The site on this bacterial 8-oxo-dGTP diphosphatase poses a mixed chemical problem: aromatic side chains on a strand, an acidic loop, and a helix that is partly greasy and partly polar all lie close together. A binder has to cover them while making up for the water it strips from polar groups.

Target sequence: MKKEINVVGAVLVKENKILCCQRGPGRSLAYLWEFPGGKIEVGETKIDALARELKEELKISVSIEKNEFAFCRFDYDFGVVHLTTFICHLIDGEPELTEHIAIKWLEPKDIGELDWETADLPTVSKIVQEGIR

Starting 78-residue minibinder: QDVASVLKEFAEEGDPELRFAYQEAAQMLESKDESDRRIAVTIFELLLRRFERRGKEKTPVYRQIRAQYERAKRMHEQ

Predicted structure:
Amino acid sequence: MKKEINVVGAVLVKENKILCCQRGPGRSLAYLWEFPGGKIEVGETKIDALARELKEELKISVSIEKNEFAFCRFDYDFGVVHLTTFICHLIDGEPELTEHIAIKWLEPKDIGELDWETADLPTVSKIVQEGIR
Amino acid sequence: QDVASVLKEFAEEGDPELRFAYQEAAQMLESKDESDRRIAVTIFELLLRRFERRGKEKTPVYRQIRAQYERAKRMHEQ
Repeated sequence: MKKEINVVGAVLVKENKILCCQRGPGRSLAYLWEFPGGKIEVGETKIDALARELKEELKISVSIEKNEFAFCRFDYDFGVVHLTTFICHLIDGEPELTEHIAIKWLEPKDIGELDWETADLPTVSKIVQEGIR
Repeated sequence: QDVASVLKEFAEEGDPELRFAYQEAAQMLESKDESDRRIAVTIFELLLRRFERRGKEKTPVYRQIRAQYERAKRMHEQ
């Protein structure tokens, strides 16, 4: 049986725009765009994990909507990845580039123009189809 | 063409991670939730764009994604 890997990601909203983050050159899948987030650690809820990851990666604090925005399951050779994404709203700070080489704030109609990491495609599609409100 | 055959073709085209997005979209087309079916249409569209950006429009995988996109559009319109 493959490992089960639970991951969370943020659809961070400001003024009807969504934060899109670009991966750096020293990482696999360099230059692809992604939603910020990471693995859920032992003892964490999904929301706790996402808050921790956003503080670590972007130095920001957010409110996280309790309803899950999108979910997908990817059966990779190394393990089964479960990605859950949440709509988030900025409380404090401005996104800092720590691990990413670029950010963009884009409206829902425009995010499909970026070259996204594969795991984020279902979330991107839902944003394009449904918006964020 | 069955899902296993299409997934194998993704691996042969050198971007095996895309097979998972294809599989997710194909599964969503079978959902009774119209929202899921609309999301599937857009996933197929995004996959087509990715192949087009890389000049891979003439591959068997692209043709399969195109077929699913057209099927998904017909289901969505109903």

All structures here are computer models, and all binding outcomes are predictions drawn from them, not measurements. The binder meets the target with its helices 2 and 3. Mutations are always in the binder, and each round builds on the best design so far.

Round 1 makes E17->Q in helix 2, where the glutamate rests against target Y76 and T118. The variant is predicted to bind about as well as the start, which is retained. Q17 keeps both contacts and adds target L29, suggesting that the charge matters little here.

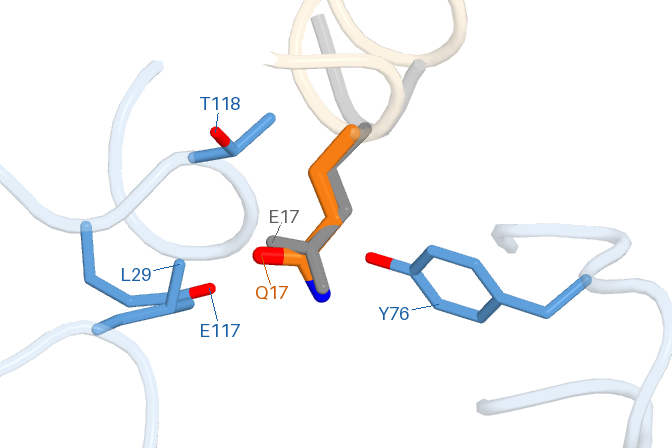
E17->Q near target L29, Y76 and T118, with the old side chain gray, the new one orange and target residues blue. Dashes in these pictures mark polar contacts in a single prediction; a bond that most other predictions lack is treated as absent in the text.

Round 2 tries L18->R + R53->D. L18 in helix 2 touches target T118, while R53 in helix 3 hydrogen-bonds to the target E113 backbone and pairs with D115. All told, predicted binding is weaker. No reliable pose emerges, but an aspartate facing the acidic loop would plausibly be repelled.

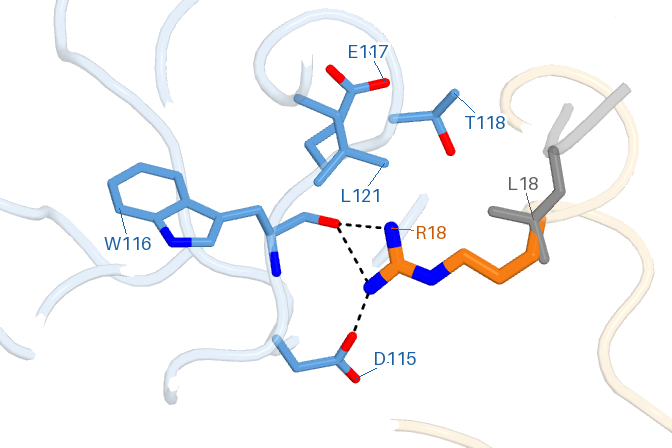
L18->R beside target W116, E117, T118 and L121.

Round 3 makes F20->D + T42->N. F20 in helix 2 lies across target F74, D75 and Y76; T42 in helix 3 touches target S125 and V128 and hydrogen-bonds to Q129. The predicted effect is unfavorable, and the binder's placement is uncertain. Lost aromatic packing could be responsible, though either mutation may contribute.

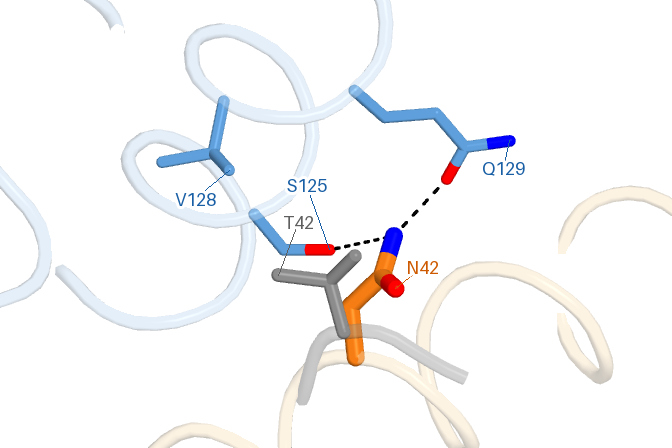
T42->N with target S125, V128 and Q129.

Round 4 tests L46->Y, at a helix 3 leucine nestled among target G112, L121, V124 and S125. The computed effect on binding is unfavorable. The new contacts cannot be assigned, but tyrosine may be too bulky for this hollow.

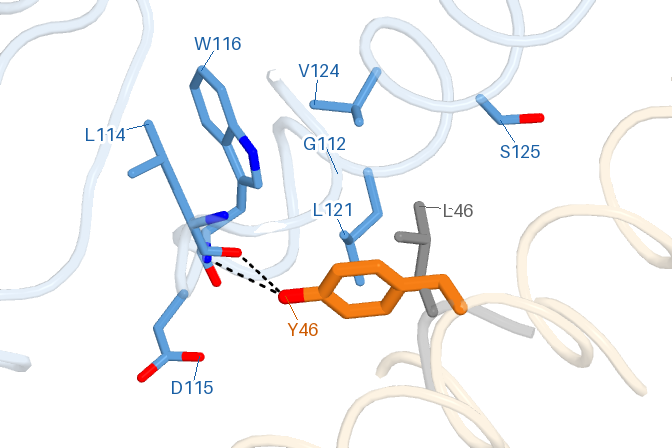
L46->Y among target G112, L121, V124 and S125.

Round 5 makes R49->K + R50->A in helix 3. R49 bonds to the target G112 backbone and pairs with E113, and R50 hydrogen-bonds to target T118 and the W116 backbone. Predicted affinity improves, and both mutations are carried forward. K49 keeps the salt bridge, while A50 has no lasting contact. Binder A21 and E24 now reach target L121 and F74 respectively, as binder E17 and L18 ease off target T118. Removing a bulky arginine may let helix 2 settle differently, although neither mutation is tested alone.

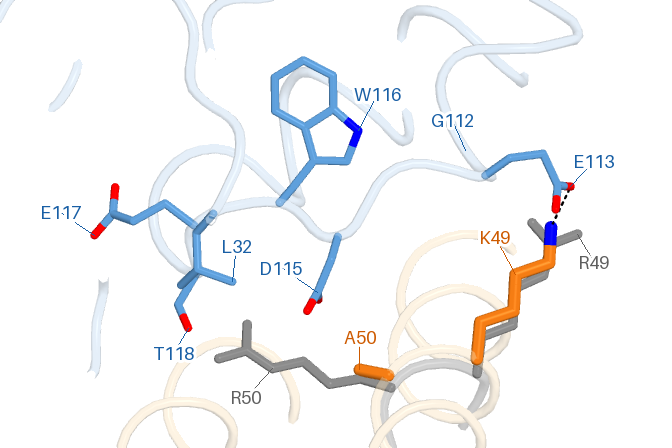
R49->K + R50->A near target G112, E113, W116 and T118.

Round 6 tries R19->M + E24->D in helix 2. R19 only grazes target D77, and E24 leans on target F74. In the models, the pair appears to compromise binding severely, leaving no dependable pose. A shorter carboxylate may sit poorly by the ring, and methionine gives up any attraction to target D77.

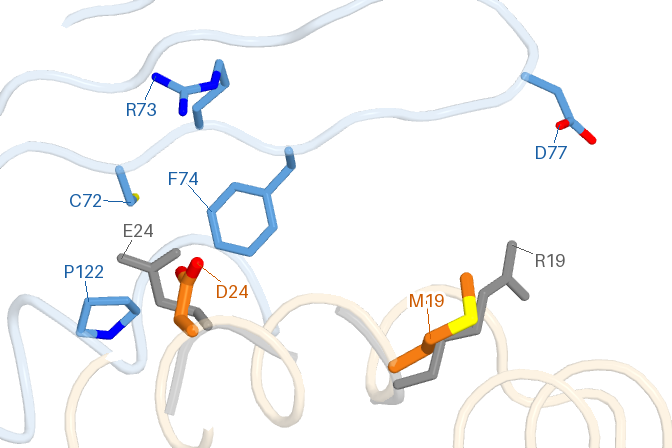
R19->M + E24->D with target C72, F74, D77 and P122.

Round 7 makes I43->V + R53->V. I43 in helix 3 sits against target P122 and S125. R53 now bonds to the backbone of target G112, E113 and L114 and pairs with D115. This variant is predicted to bind far worse, with no clear placement. Valine cannot reproduce the arginine's polar network, a likely cost alongside reduced packing at position 43.

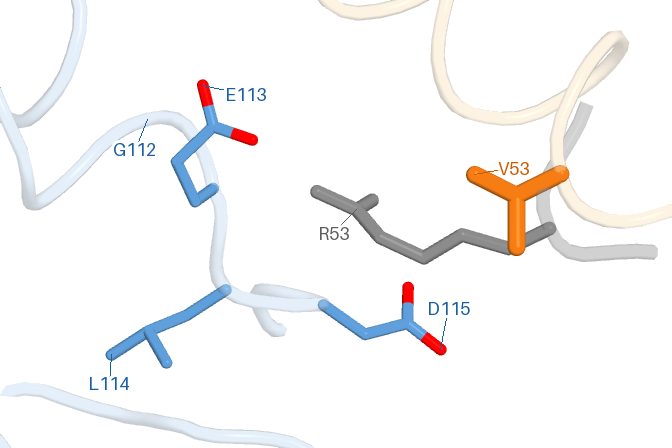
R53->V beside target G112, E113, L114 and D115.

Round 8 tests I39->Q + R53->K. I39 in helix 3 touches target K126 and shares a backbone hydrogen bond with target S125, while R53 holds the acidic loop. Overall, modelled binding is much weaker and the pose unresolved. Lysine keeps the charge but lacks arginine's spread of hydrogen-bond donors, though the polar glutamine could equally be at fault.

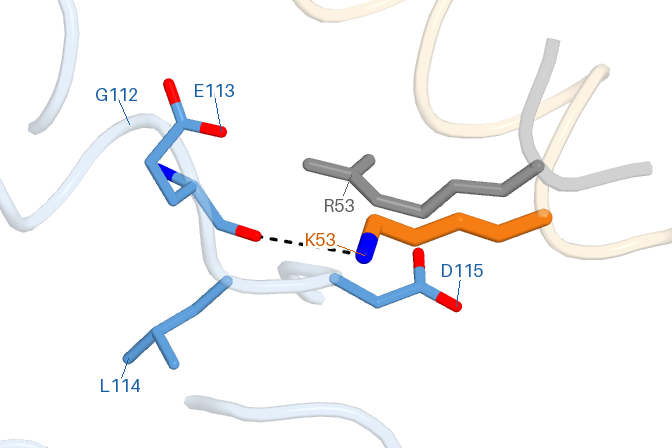
R53->K beside target G112, E113, L114 and D115.

Round 9 makes E17->A, where the glutamate now just brushes target L29 and T118. The prediction is unfavorable for binding, with no trustworthy pose. Such faint contacts do not explain the loss, though the earlier tolerance of glutamine hints that length or polarity helps.

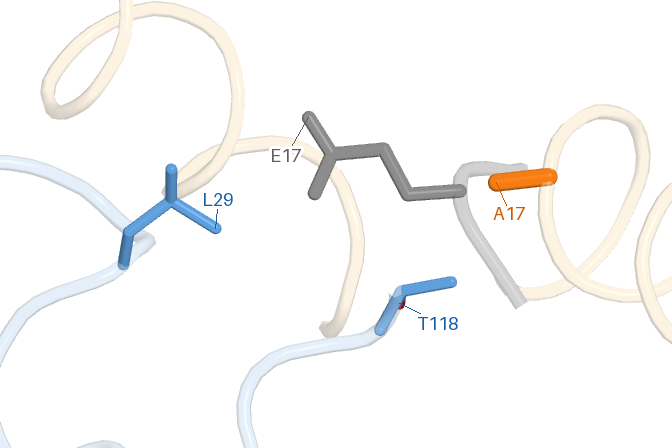
E17->A laid onto the earlier pose, near target L29 and T118.

Round 10 tries L46->P, at the leucine still seated among target G112, L121, V124 and S125. The expected effect is strongly unfavorable. No convincing complex forms, probably because proline both disrupts helix 3 and removes packing.

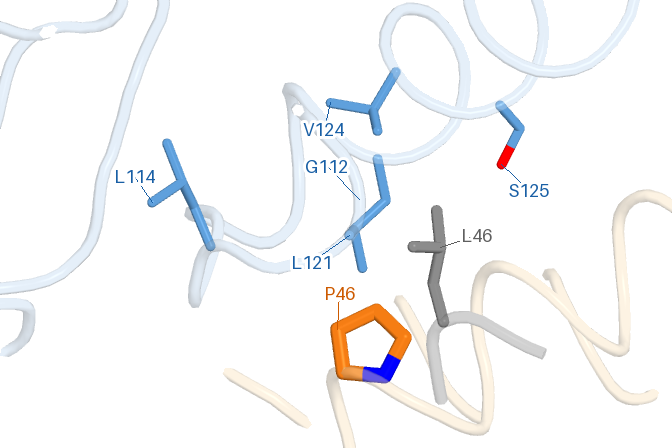
L46->P among target G112, L121, V124 and S125.

Round 11 makes I43->K, where isoleucine covers target P122 and S125. Predicted affinity falls far below the best design so far. The pose is uncertain, but burying a charge against proline's nonpolar ring would be costly.

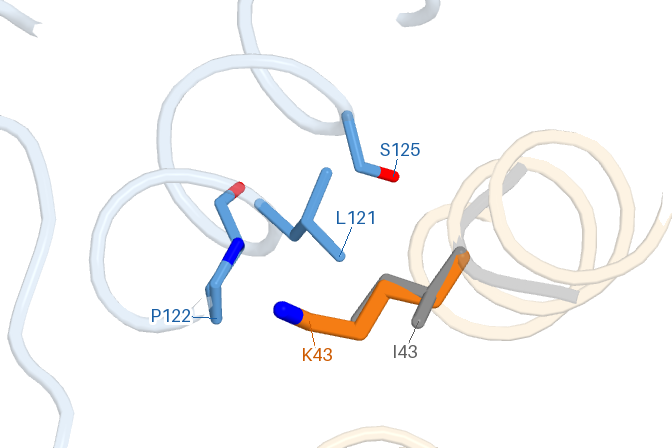
I43->K laid onto the earlier pose, near target L121, P122 and S125.

Round 12 tests F20->S + S35->E. F20 covers target F74, D75 and Y76, and S35 in helix 3 hydrogen-bonds to target E130. By the models, binding appears badly compromised, with no settled pose. Loss of the ring, repulsion between the glutamates, or both could explain it.

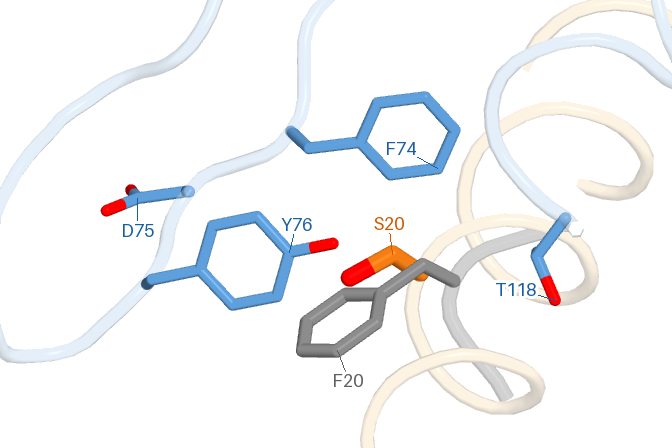
F20->S with target F74, D75, Y76 and T118.

Round 13 makes E24->L, at the glutamate lying against target F74. The variant is predicted to bind far better, and L24 is carried forward. It packs among target C72, F74, T118 and P122, so a nonpolar side chain seems to fill a largely greasy groove that suited a carboxylate poorly. Binder E17 gains contact with target L32 and hydrogen bonds to the side chain and backbone of target T118. Meanwhile binder A21 and R38 lose packing, and S35 loses its bond to target E130.

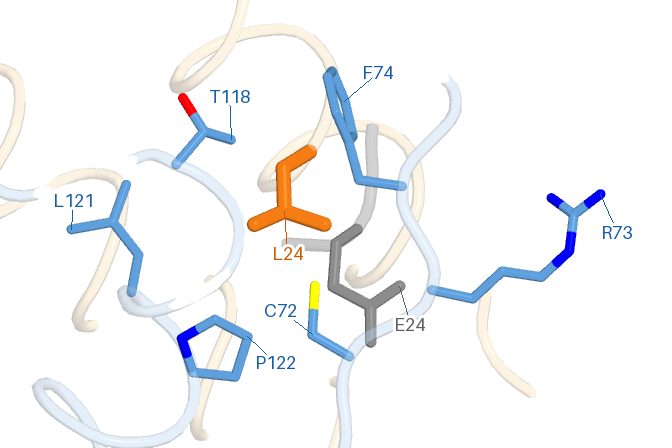
E24->L among target C72, F74, T118 and P122.

Round 14 tries F20->S + Y22->F in helix 2. F20 now touches target F74, Y76 and T118, whereas Y22 has no regular partner on the target. On balance, predicted binding is about the same, and neither mutation is kept. S20 still meets target F74 and T118, and F22 stays out of contact. The contrast with round 12 could mean that S35->E did the harm there, or that L24 makes the ring less necessary.

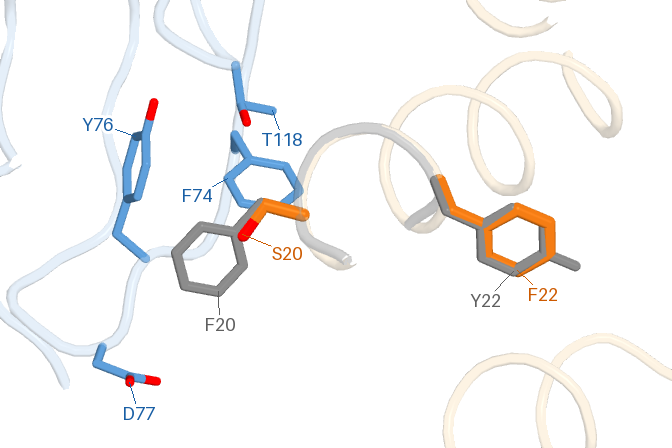
F20->S + Y22->F near target F74, Y76, D77 and T118.

Round 15 makes L24->I + T42->I. L24 fills the groove by target F74 and P122, and T42 touches target S125, V128 and Q129, hydrogen-bonding to the last. The predicted effect is very unfavorable, and no firm pose results. Isoleucine's branching near the backbone may fit the groove badly, or extra bulk at position 42 may crowd the target helix.

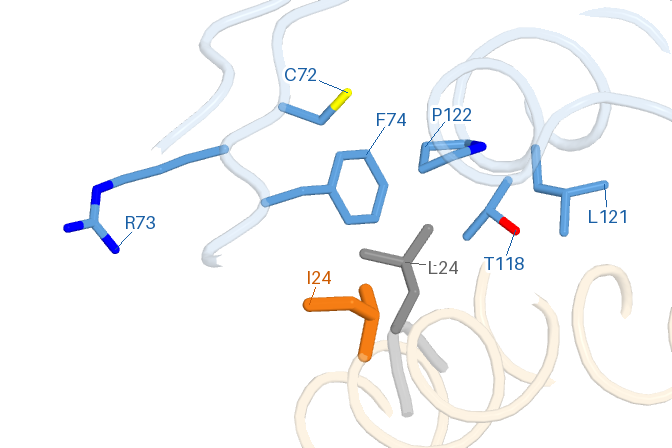
L24->I among target C72, F74, T118 and P122.

Round 16 tests R38->Q + L46->Y in helix 3. R38 has a backbone hydrogen bond with target Q129, and L46 now rests on target G112. The computed effect is sharply unfavorable. The binder adopts a different pose, with Y46 on target Y76, D77 and F78 and Q38 making no stable contact. As in round 4, the original hollow seems unable to house tyrosine.

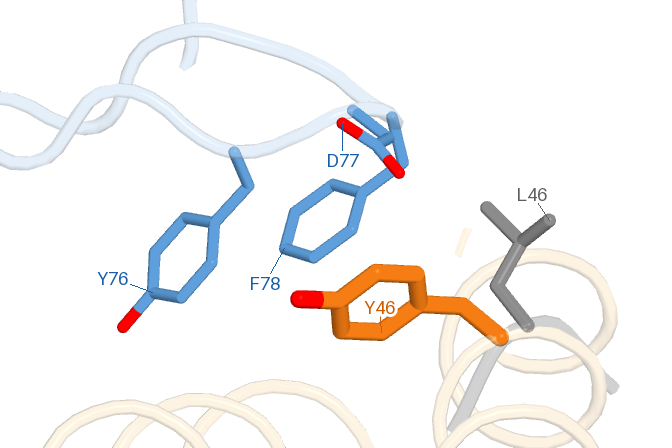
L46->Y near target Y76, D77 and F78, with the old binder laid onto the new pose.

Round 17 makes I39->E + R53->K. I39 touches target P122 and retains its backbone bond with target S125; R53 bonds to the target E113 backbone and forms salt bridges with E113 and D115. Predicted affinity declines steeply, without a credible pose. A charge beside the proline may hurt, as may the lysine shared with round 8.

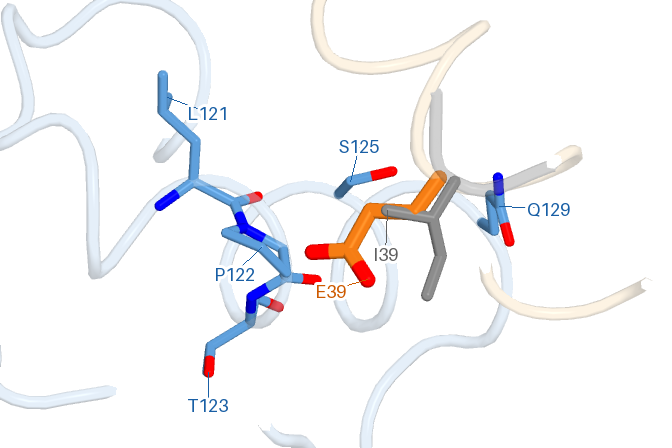
I39->E laid onto the earlier pose, near target P122, S125 and Q129.

Round 18 tries Q27->E, at a helix 2 glutamine that only skims target R73. The mutation appears to compromise modelled binding greatly. E27 has no persistent contact, and binder E17 loses its hold on target L32 and T118, although binder L46 and R53 gain some packing. The faint original contact explains little, but glutamate cannot donate a hydrogen bond to the strand's backbone as glutamine can.

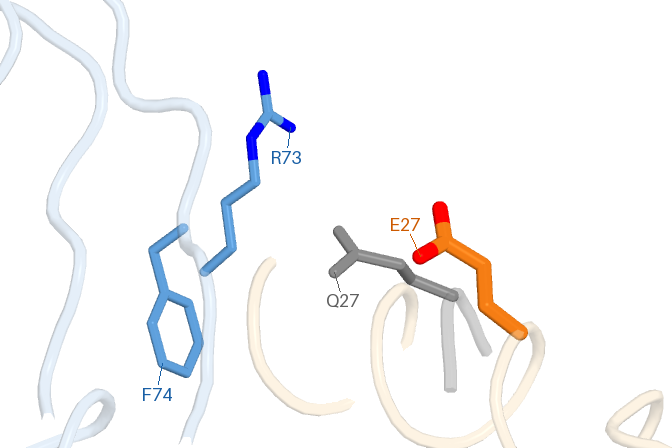
Q27->E beside target R73 and F74.

Round 19 makes T42->G + Q64->L. T42 still lies against target S125, V128 and Q129, while Q64 in helix 4 has no consistent target contact. The variant is predicted to bind better, and both mutations are kept. G42 only grazes target S125 and Q129, L64 stays out of contact, and binder L46 regains target S125. Glycine may let the helices sit closer, though an indirect effect of L64 cannot be excluded.

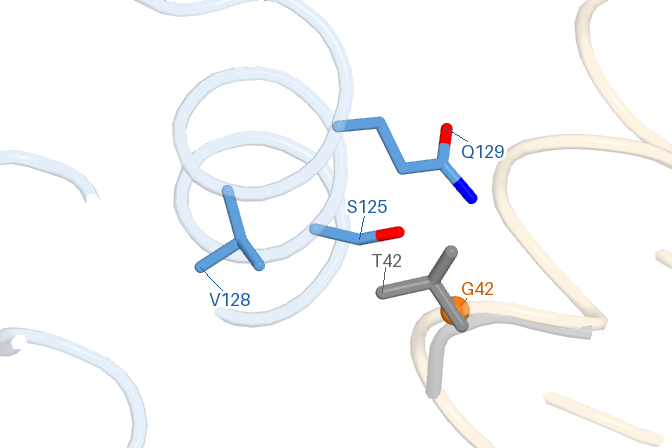
T42->G with target S125, V128 and Q129.

The best design overall carries E24->L + T42->G + R49->K + R50->A + Q64->L. It is predicted to bind far better than the start, and its interface is modelled with confidence.

Final sequence: QDVASVLKEFAEEGDPELRFAYQLAAQMLESKDESDRRIAVGIFELLLKAFERRGKEKTPVYRLIRAQYERAKRMHEQ

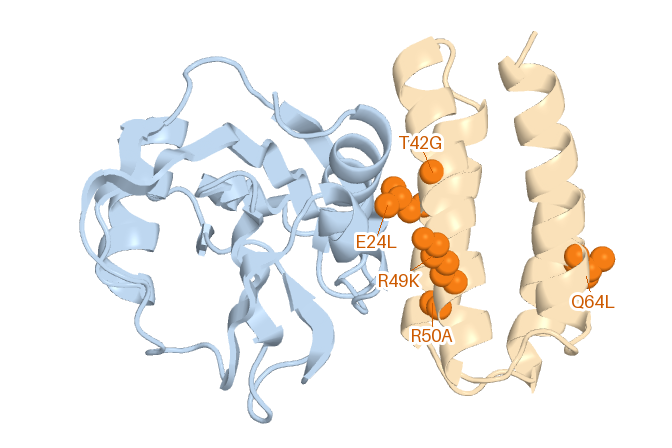
The final complex, with the target pale blue, the binder pale orange and side chains that differ from the start as orange spheres.

The predictions favor a nonpolar centre with polar anchors around it. The clearest gain is leucine at binder position 24, between target F74 and P122. Binder M28, I39 and I43 also gather on target P122, and L46 fits by target G112, V124 and S125. Binder F20 and Q23 cover the aromatic strand, though the F20 ring seems dispensable in a design with L24. At the edges, the models favor a long polar residue at 17 for target T118 and glutamine at 27, which in the final complex bonds to the target R73 backbone. Positive charges face the acidic patch: binder K49 pairs with target E113, and R53 and R54 with target D115. Arginine at 53 and small residues at 42 and 50 look preferable, on evidence from paired mutations only. The predictions argue against acids at 24 or 27, alanine at 17, lysine at 43, and tyrosine or proline at 46.